A protein surface that mixes charged side chains with exposed hydrophobic ones poses a double problem: a binder must cover the nonpolar parts without leaving polar groups stranded from water. The target here, an archaeal TPR repeat protein of the SEL1 subfamily, presents such a surface to a 65-residue minibinder.

Target sequence: MMDRPSSSVSSDKEVCARFSKAYELLKEDGHDPQAIELLQKNVLKNCTSSIVLLGDVYSQGDETERKESIKLFRKAAALGDSSGMRNLGYCYAVGINVERDKEEGARWYTESAEAGNARAMCNIGVMYDFGNGVPQDRDKAFGWYLRSAQGGCTRGMTNLGEFYLYGKGTERDLDEAERWFRESNSPRAIYHLAEIYLDEKNDTERGMTFLRLSAEAEYSKALYRYATIVEKDDPECAREMYLKAASKGNSDAKEKLEALGIPVPESRMAKKKKEKKTS

Starting binder: MKIELDASEKKFALYMMRQFGVYGVTEETVTLEKIAEVLKAYGYDDAGKNPSAVLAAFYRYFFRR

This is the structural model for those sequences.
Amino acid sequence: MMDRPSSSVSSDKEVCARFSKAYELLKEDGHDPQAIELLQKNVLKNCTSSIVLLGDVYSQGDETERKESIKLFRKAAALGDSSGMRNLGYCYAVGINVERDKEEGARWYTESAEAGNARAMCNIGVMYDFGNGVPQDRDKAFGWYLRSAQGGCTRGMTNLGEFYLYGKGTERDLDEAERWFRESNSPRAIYHLAEIYLDEKNDTERGMTFLRLSAEAEYSKALYRYATIVEKDDPECAREMYLKAASKGNSDAKEKLEALGIPVPESRMAKKKKEKKTS
Amino acid sequence: MKIELDASEKKFALYMMRQFGVYGVTEETVTLEKIAEVLKAYGYDDAGKNPSAVLAAFYRYFFRR
């Protein structure tokens, strides 16, 4: 989960050793006292990767530590660390350890993105896509998603692929959508690959391969669609997949289970609506 | 604590719900309770009844990593 800041590489071997040891200790105990001590020593040396990592540790701590985490992220940002800027953006956009301020979040995400942080590029792209903290602007969202994807951010790749697939902020381009979904390889991206091959390219063999892979990763839309295709030949497998999709809230799967006379996970909510009706 | 979704958050919610195959919810009908239900069904255990925690989990879906 924790990002290694690009400016954290130090020629000081002692600083590097302390960071590496602290990082390993935190895998076992996210609040390891020795790790904190090592990072505190590195903070005195302005090691930005240690400043950000300590800020991450403190962000989950008591009230004193949470206040200190914001100060640490500000220190890292003042030293030019794009991960510190991104963490500030997150804190303000979500309201973590500070009063929520979406505009301030967007400003920090933008500064982080301009410093080359591909994850921040994706985040500011999301803000423009939906008008969160900035006026909605899908042309700007497209530009940020493209830079994010080129920088290797998996979420940026998937979002970019969707923009190409649906012509959001750009002209529709199925070849570019496919390229970025393949690069992303997330369950949602694989489901979109299945859609492209099944619905646009009329290539059932490749489409079914991607659909099965996405369903195996338990993406709810893939579970439902795969179930509808195999239902005739393997109704037990289809039922299992409908149940999994419905447990994840898939509306079509819930409707299908009701038609089959199989209990739907949220049947009590349906009875609540029925009880409102008087006979 | 009472949290009302703004316009962008309603759009976020509908987008997320469509990605999970959840339909029948509109900008006018979406609530934090519905968001929590979807997040919980997706296996997000700390999306309980605390509105602040639900909102934070919801934003983590969009801004994580």
């Amino acid at each position: 989960m924790m990002d290694r800041p690009s400016s954290s590489v130090s020629s000081d071997k002692e600083v590097c050793a302390r960071f590496s040891k602290a990082y390993e200790l935190l895998k076992e105990d996210g609040h390891d006292p020795q790790a904190i001590e090592l990072l505190q020593k590195n903070v005195l040396k302005n090691c930005t990767s240690s400043i950000v990592l300590l800020g991450d540790v403190y962000s989950q701590g008591d009230e004193t530590e949470r206040k200190e985490s914001i100060k640490l992220f500000r220190k890292a940002a003042a030293l030019g660390d794009s991960s510190g800027m991104r963490n500030l953006g997150y804190c303000y956009a979500v309201g973590i350890n500070v009063e929520r301020d979406k505009e301030e979040g967007a400003r920090w995400y933008t500064e982080s993105a301009e410093a080359g942080n591909a994850r921040a590029m994706c985040n500011i792209g999301v803000m423009y896509d939906f008008g969160n903290g900035v006026p909605q602007d899908r042309d700007k969202a497209f530009g940020w998603y493209l830079r994010s994807a080129q920088g290797g951010c998996t979420r940026g790749m998937t979002n970019l692929g969707e923009f190409y697939l649906y012509g959001k902020g750009t002209e529709r381009d199925l070849d570019e959508a496919e390229r970025w979904f393949r690069e992303s390889n997330s369950p949602r991206a694989i489901y979109h690959l299945a859609e492209i091959y099944l619905d646009e390219k009329n290539d059932t063999e490749r489409g079914m391969t991607f659909l099965r892979l996405s369903a195996e990763a338990e993406y709810s839309k893939a579970l439902y669609r795969y179930a509808t295709i195999v239902e005739k030949d393997d109704p037990e497998c289809a039922r299992e997949m409908y149940l999994k999709a419905a447990s994840k809230g898939n509306s079509d799967a819930k409707e299908k289970l009701e038609a089959l006379g199989i209990p739907v996970p949220e049947s009590r909510m349906a009875k609540k609506k029925k009880e409102k009706k008087t006979s | 604590m009472k949290i009302e979704l703004d316009a962008s958050e309603k759009k976020f919610a509908l987008y997320m719900m469509r990605q999970f195959g959840v339909y029948g919810v509109t900008e006018e009908t979406v609530t934090l309770e519905k968001i929590a239900e979807v997040l919980k069904a997706y296996g997000y255990d700390d999306a309980g009844k605390n509105p602040s925690a639900v909102l934070a989990a919801f934003y983590r879906y969009f801004f994580r990593r």

All structures and binding outcomes here are computed predictions, not measurements. Each step alters the reference, meaning the best binder so far, and is compared with it.

## Step 1: Positions 18 and 40

What follows from changing arginine 18 to glutamate and lysine 40 to leucine?

Result: The predicted effect is positive, and both substitutions enter the reference. In helix 1, Arg18 only grazes the target's Lys221, whereas Glu18 forms a salt bridge with it. In helix 2, Lys40 has no steady partner, but Leu40 rests against target residues Arg268, Met269 and Lys272. Either the charge pairing or the packing could be responsible.

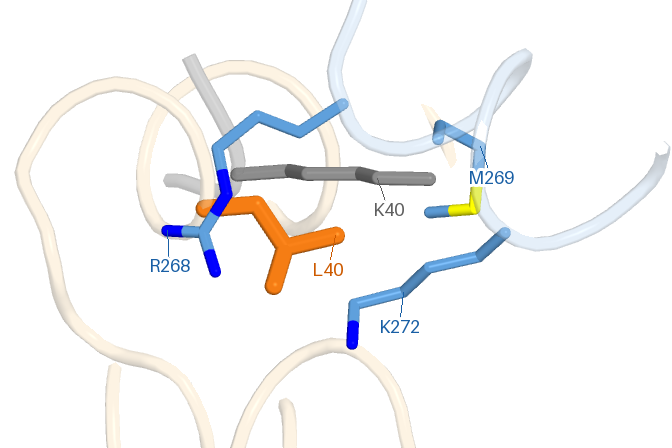
Lysine 40 to leucine, with the old side chain gray, the new one orange, and target residues Arg268, Met269 and Lys272 blue. Throughout, dashed lines are the polar contacts of just the one model drawn; the discussion ignores those that don't recur across predictions.

## Step 2: Positions 42 and 65

How does the binder fare with tyrosine 42 to phenylalanine and arginine 65 to leucine?

Result: The pair has a strongly negative predicted effect and is dropped. Without its hydroxyl, residue 42 loses its hydrogen bonds to target Ser220. At the binder's tip, leucine gives up arginine's salt bridge with target Asp56 and its contacts with Tyr90 and Arg119. The two costs cannot be separated.

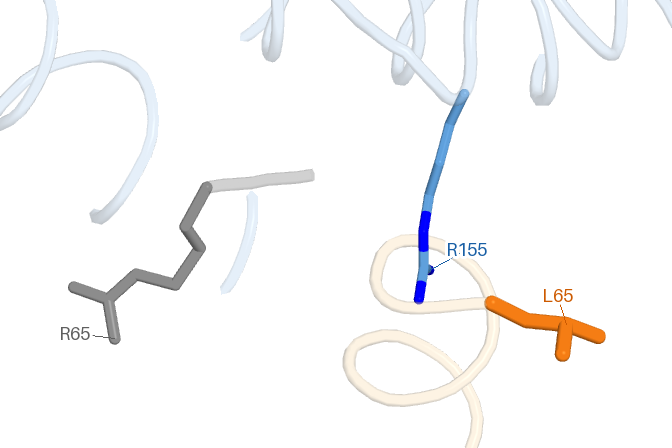
Arginine 65 to leucine near target Arg155, with the old binder superimposed on the new pose.

## Step 3: Position 37

What does glutamate 37 to glutamine do in helix 2?

Result: Its predicted effect is negative, so the reference stands. Glu37 lies against target Ser267, while Gln37 finds no lasting contact. The salt bridge from binder Asp45 to target Arg268 also disappears, suggesting that the acid helps position this basic stretch of the target.

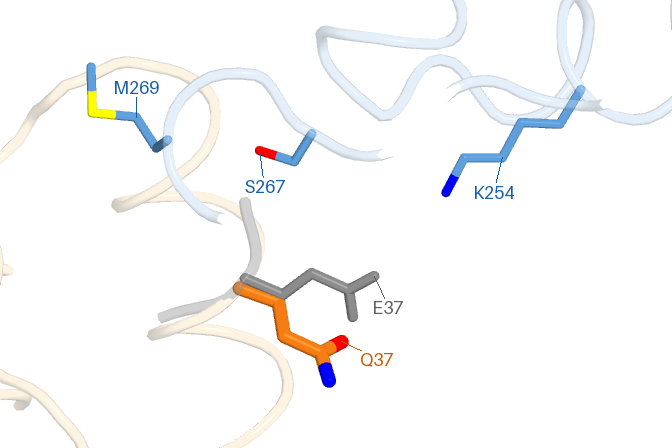
Glutamate 37 to glutamine, with target Lys254, Ser267 and Met269.

## Step 4: Position 12

What happens on changing phenylalanine 12 to aspartate in helix 1?

Result: The predicted effect is strongly negative, and Phe12 stays. Its ring covers target Val126, Phe130 and Asn132, whereas the aspartate variant cannot be placed reliably. Burying a charge against this largely nonpolar patch is probably costly.

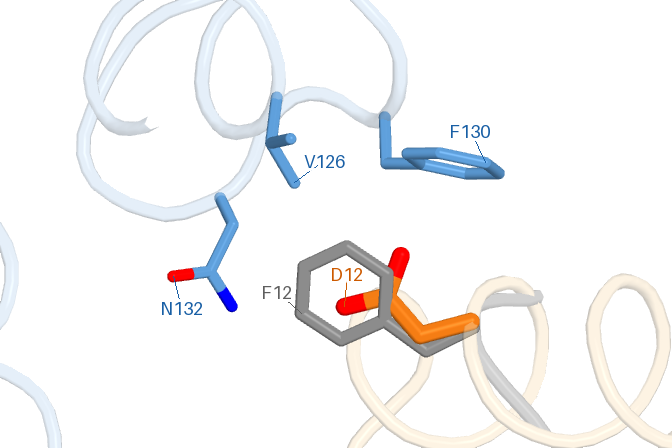
Phenylalanine 12 to aspartate, overlaid on the earlier design's pose beside target Val126, Phe130 and Asn132.

## Step 5: Position 9

Does shortening glutamate 9 to aspartate matter?

Result: It does, with a negative predicted effect that leaves the reference unchanged. Either acid in this helix 1 position bridges to target Arg100 and Lys102, so these contacts do not explain the difference. Farther away, binder Leu40 loses its packing against target Arg268.

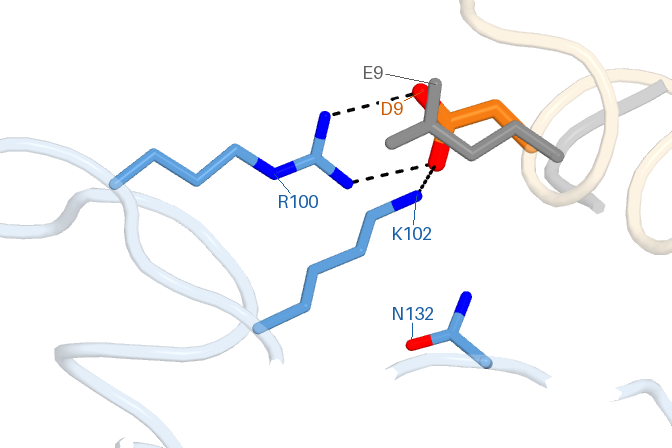
Glutamate 9 to aspartate, with target Arg100, Lys102 and Asn132.

## Step 6: Position 23

In the loop after helix 1, what comes of tyrosine 23 to asparagine?

Result: A positive predicted effect makes this the new reference. Asn23 keeps the backbone hydrogen bond and packing with target Ser251, and it hydrogen-bonds to target Asp252 where the ring merely touched. A small amide seems to suit this polar spot.

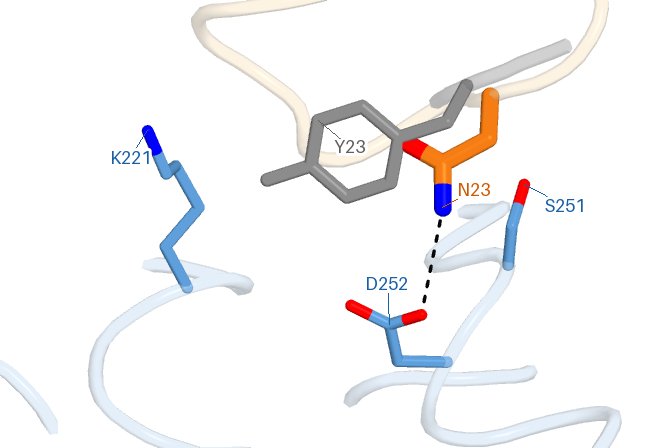
Tyrosine 23 to asparagine, with target Lys221, Ser251 and Asp252.

## Step 7: Position 9 again

How does glutamate 9 to glutamine compare?

Result: The predicted effect is negative and large, so glutamate is retained. Glutamine is similar in size but neutral, and both salt bridges to target Arg100 and Lys102 vanish. Charge appears central here, although the aspartate variant suggests that length counts too.

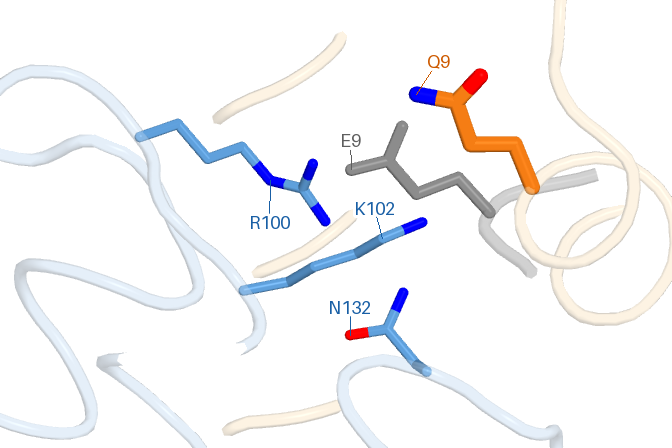
Glutamate 9 to glutamine beside target Arg100, Lys102 and Asn132.

## Step 8: Position 15

What is the effect of tyrosine 15 to lysine in helix 1?

Result: The prediction is strongly negative, and the substitution is set aside. Tyr15 leans on target Phe130 and hydrogen-bonds to Glu162 and Arg188. Lysine still meets Phe130 and forms a salt bridge with Glu162, but loses the Arg188 bond and approaches target Lys168. Repulsion from these basic neighbors may outweigh the new ion pair.

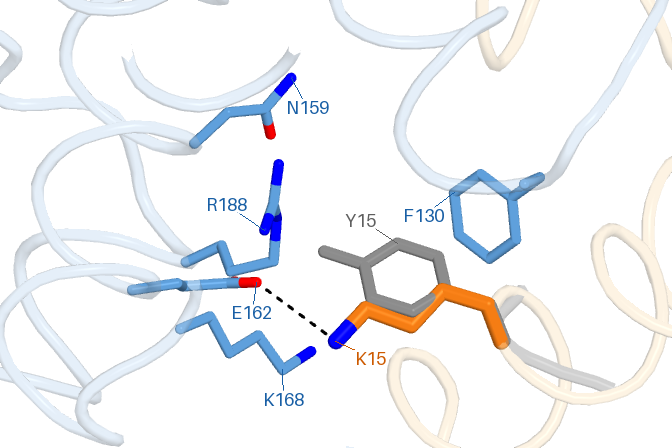
Tyrosine 15 to lysine among target Phe130, Glu162, Lys168 and Arg188.

## Step 9: Position 64

In the binder's tail, what does arginine 64 to tyrosine change?

Result: The predicted effect is roughly neutral, and Arg64 remains. Both residues lie against target Arg119 and Arg155, with a backbone hydrogen bond to Asn123. Tyrosine removes a like-charge encounter with Arg155 and reaches target Cys153, but binder Arg65 loses its salt bridge. These changes may cancel.

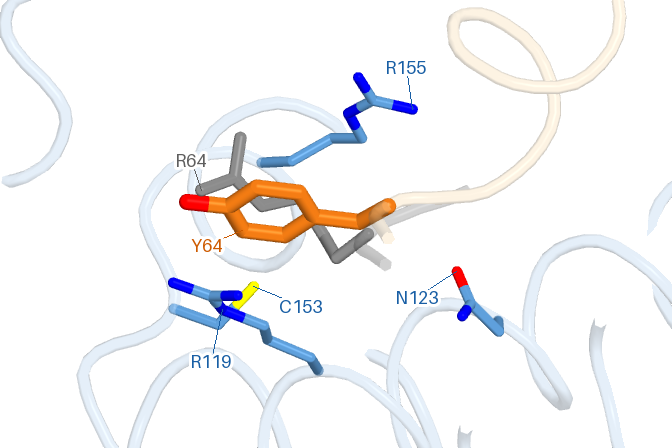
Arginine 64 to tyrosine, with target Arg119, Asn123, Cys153 and Arg155.

## Step 10: Positions 40 and 59

What if leucine 40 to lysine is combined with tyrosine 59 to aspartate?

Result: Together they have a strongly negative predicted effect, and neither is kept. In the reference, Leu40 contacts target Arg268 and Met269, and Tyr59 in helix 4 sits against target Val94. The variant has no dependable binding arrangement. Charging two packing positions is a plausible cause, with the share of each unknown.

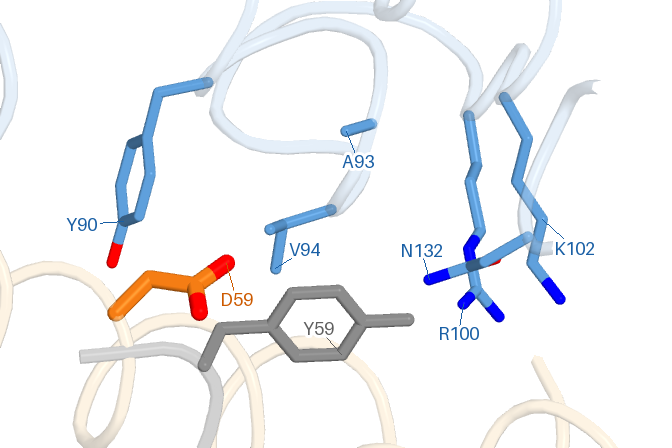
Tyrosine 59 to aspartate, with target residues including Tyr90, Val94, Arg100 and Lys102.

## Step 11: Positions 9 and 59

How do glutamate 9 to tryptophan and tyrosine 59 to tryptophan perform together?

Result: The reference holds, as the predicted effect is strongly negative. Trp59 extends beyond target Val94 to Tyr90, Tyr109 and Met127, while Trp9 trades two salt bridges for packing against target Arg100. Binder Phe62 and Phe63 each lose a contact. Step 7 suggests the missing charge could suffice, though crowding by Trp59 may contribute.

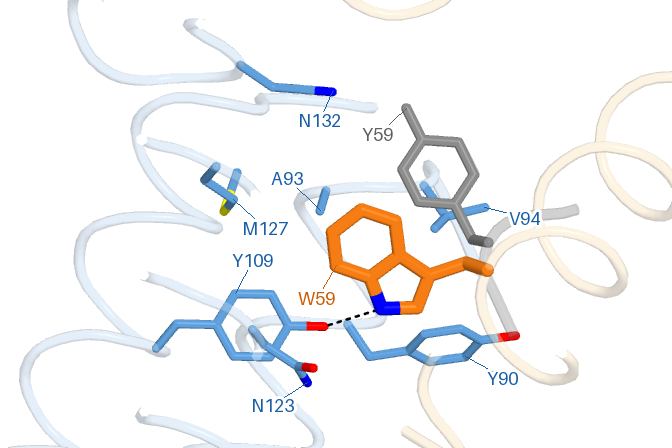
Tyrosine 59 to tryptophan, with target residues including Tyr90, Val94, Tyr109 and Met127.

## Step 12: Positions 19 and 20

At the end of helix 1, what follows from glutamine 19 to arginine and phenylalanine 20 to aspartate?

Result: The predicted effect is negative, and both are discarded. Backbone hydrogen bonds to target Tyr219 and Ser220 survive, but Arg19 brings a positive charge beside target Arg188, where glutamine was neutral. That repulsion may be responsible, as may the loss of the Phe20 ring.

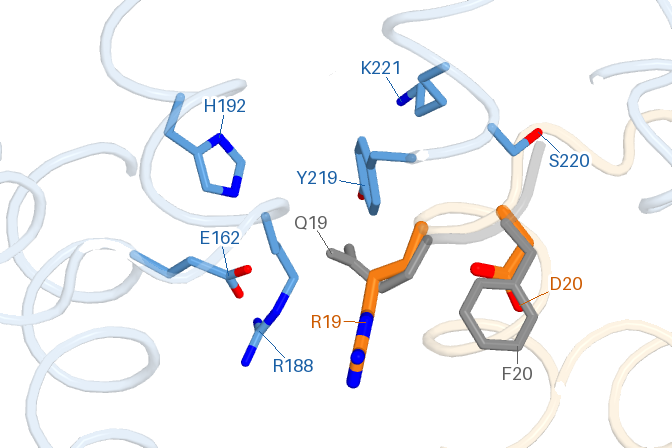
Glutamine 19 to arginine and phenylalanine 20 to aspartate, with target residues including Arg188, Tyr219 and Ser220.

## Step 13: Position 43

What does glycine 43 to alanine do in the loop after helix 2?

Result: The added methyl has a negative predicted effect, so glycine stays. Both residues only brush target Arg268, and the local contacts offer no explanation. The loop may need a backbone shape that glycine adopts more easily.

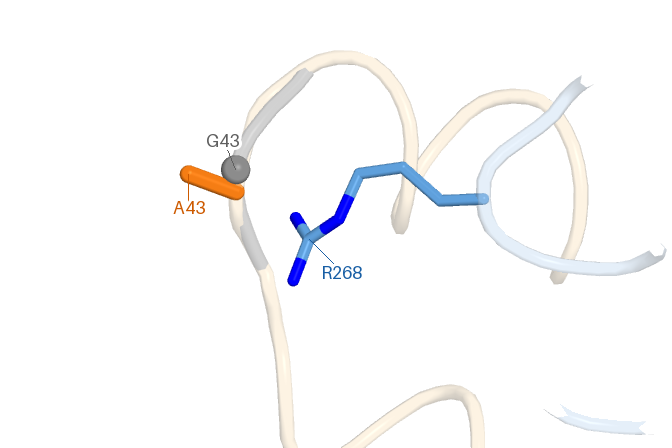
Glycine 43 to alanine near target Arg268.

## Step 14: Position 12 again

How does phenylalanine 12 to methionine fare?

Result: The predicted effect is positive, and Met12 joins the reference. It keeps the contacts with target Phe130 and Asn132 but gives up Val126. Binder Phe62 now reaches Phe130, and binder Arg64 meets target Cys122. A flexible side chain that, unlike aspartate, is nonpolar may let its neighbors settle more closely.

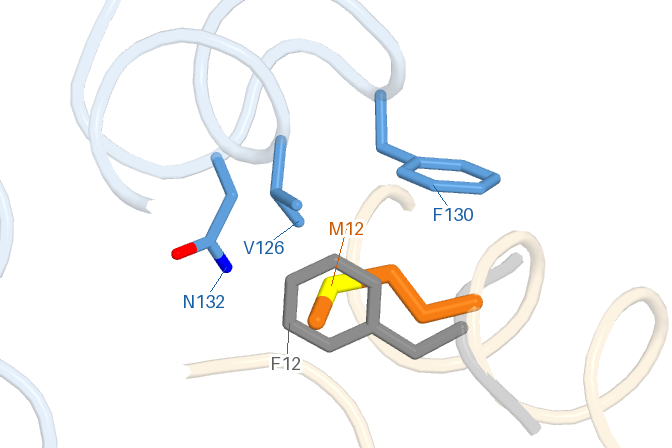
Phenylalanine 12 to methionine, with target Val126, Phe130 and Asn132.

## What the target wants

The best design carries Met12, Glu18, Asn23 and Leu40. It ranks far above the start, and its interface is predicted with confidence.

Final binder: MKIELDASEKKMALYMMEQFGVNGVTEETVTLEKIAEVLLAYGYDDAGKNPSAVLAAFYRYFFRR

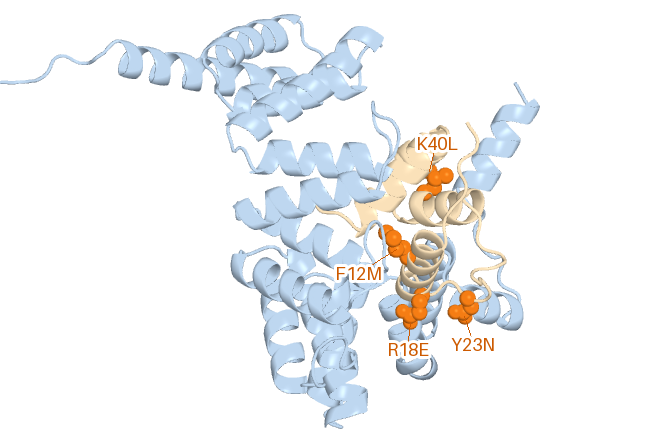
The final complex, with the target pale blue, the binder pale orange, and side chains that differ from the start as orange spheres.

The predictions favor nonpolar side chains at the center, where binder Met12, Tyr59, Phe62 and Phe63 cover the target surface around Tyr90, Val94, Val126 and Phe130. Around it, they favor glutamate at binder position 9 for target Arg100 and Lys102, tyrosine at 15 for Glu162 and Arg188, and asparagine at 23 for Asp252. Binder Glu37 and Gly43 are also preferred to the alternatives tried. Support for binder Glu18, Leu40, Tyr42, Tyr59 and Arg65 comes only from paired substitutions, and that for Phe62 and Phe63 from contacts alone.

The predictions disfavor shortening or neutralizing the acid at binder position 9, placing aspartate on the hydrophobic patch, and probably bringing positive charge near target Lys168 or Arg188.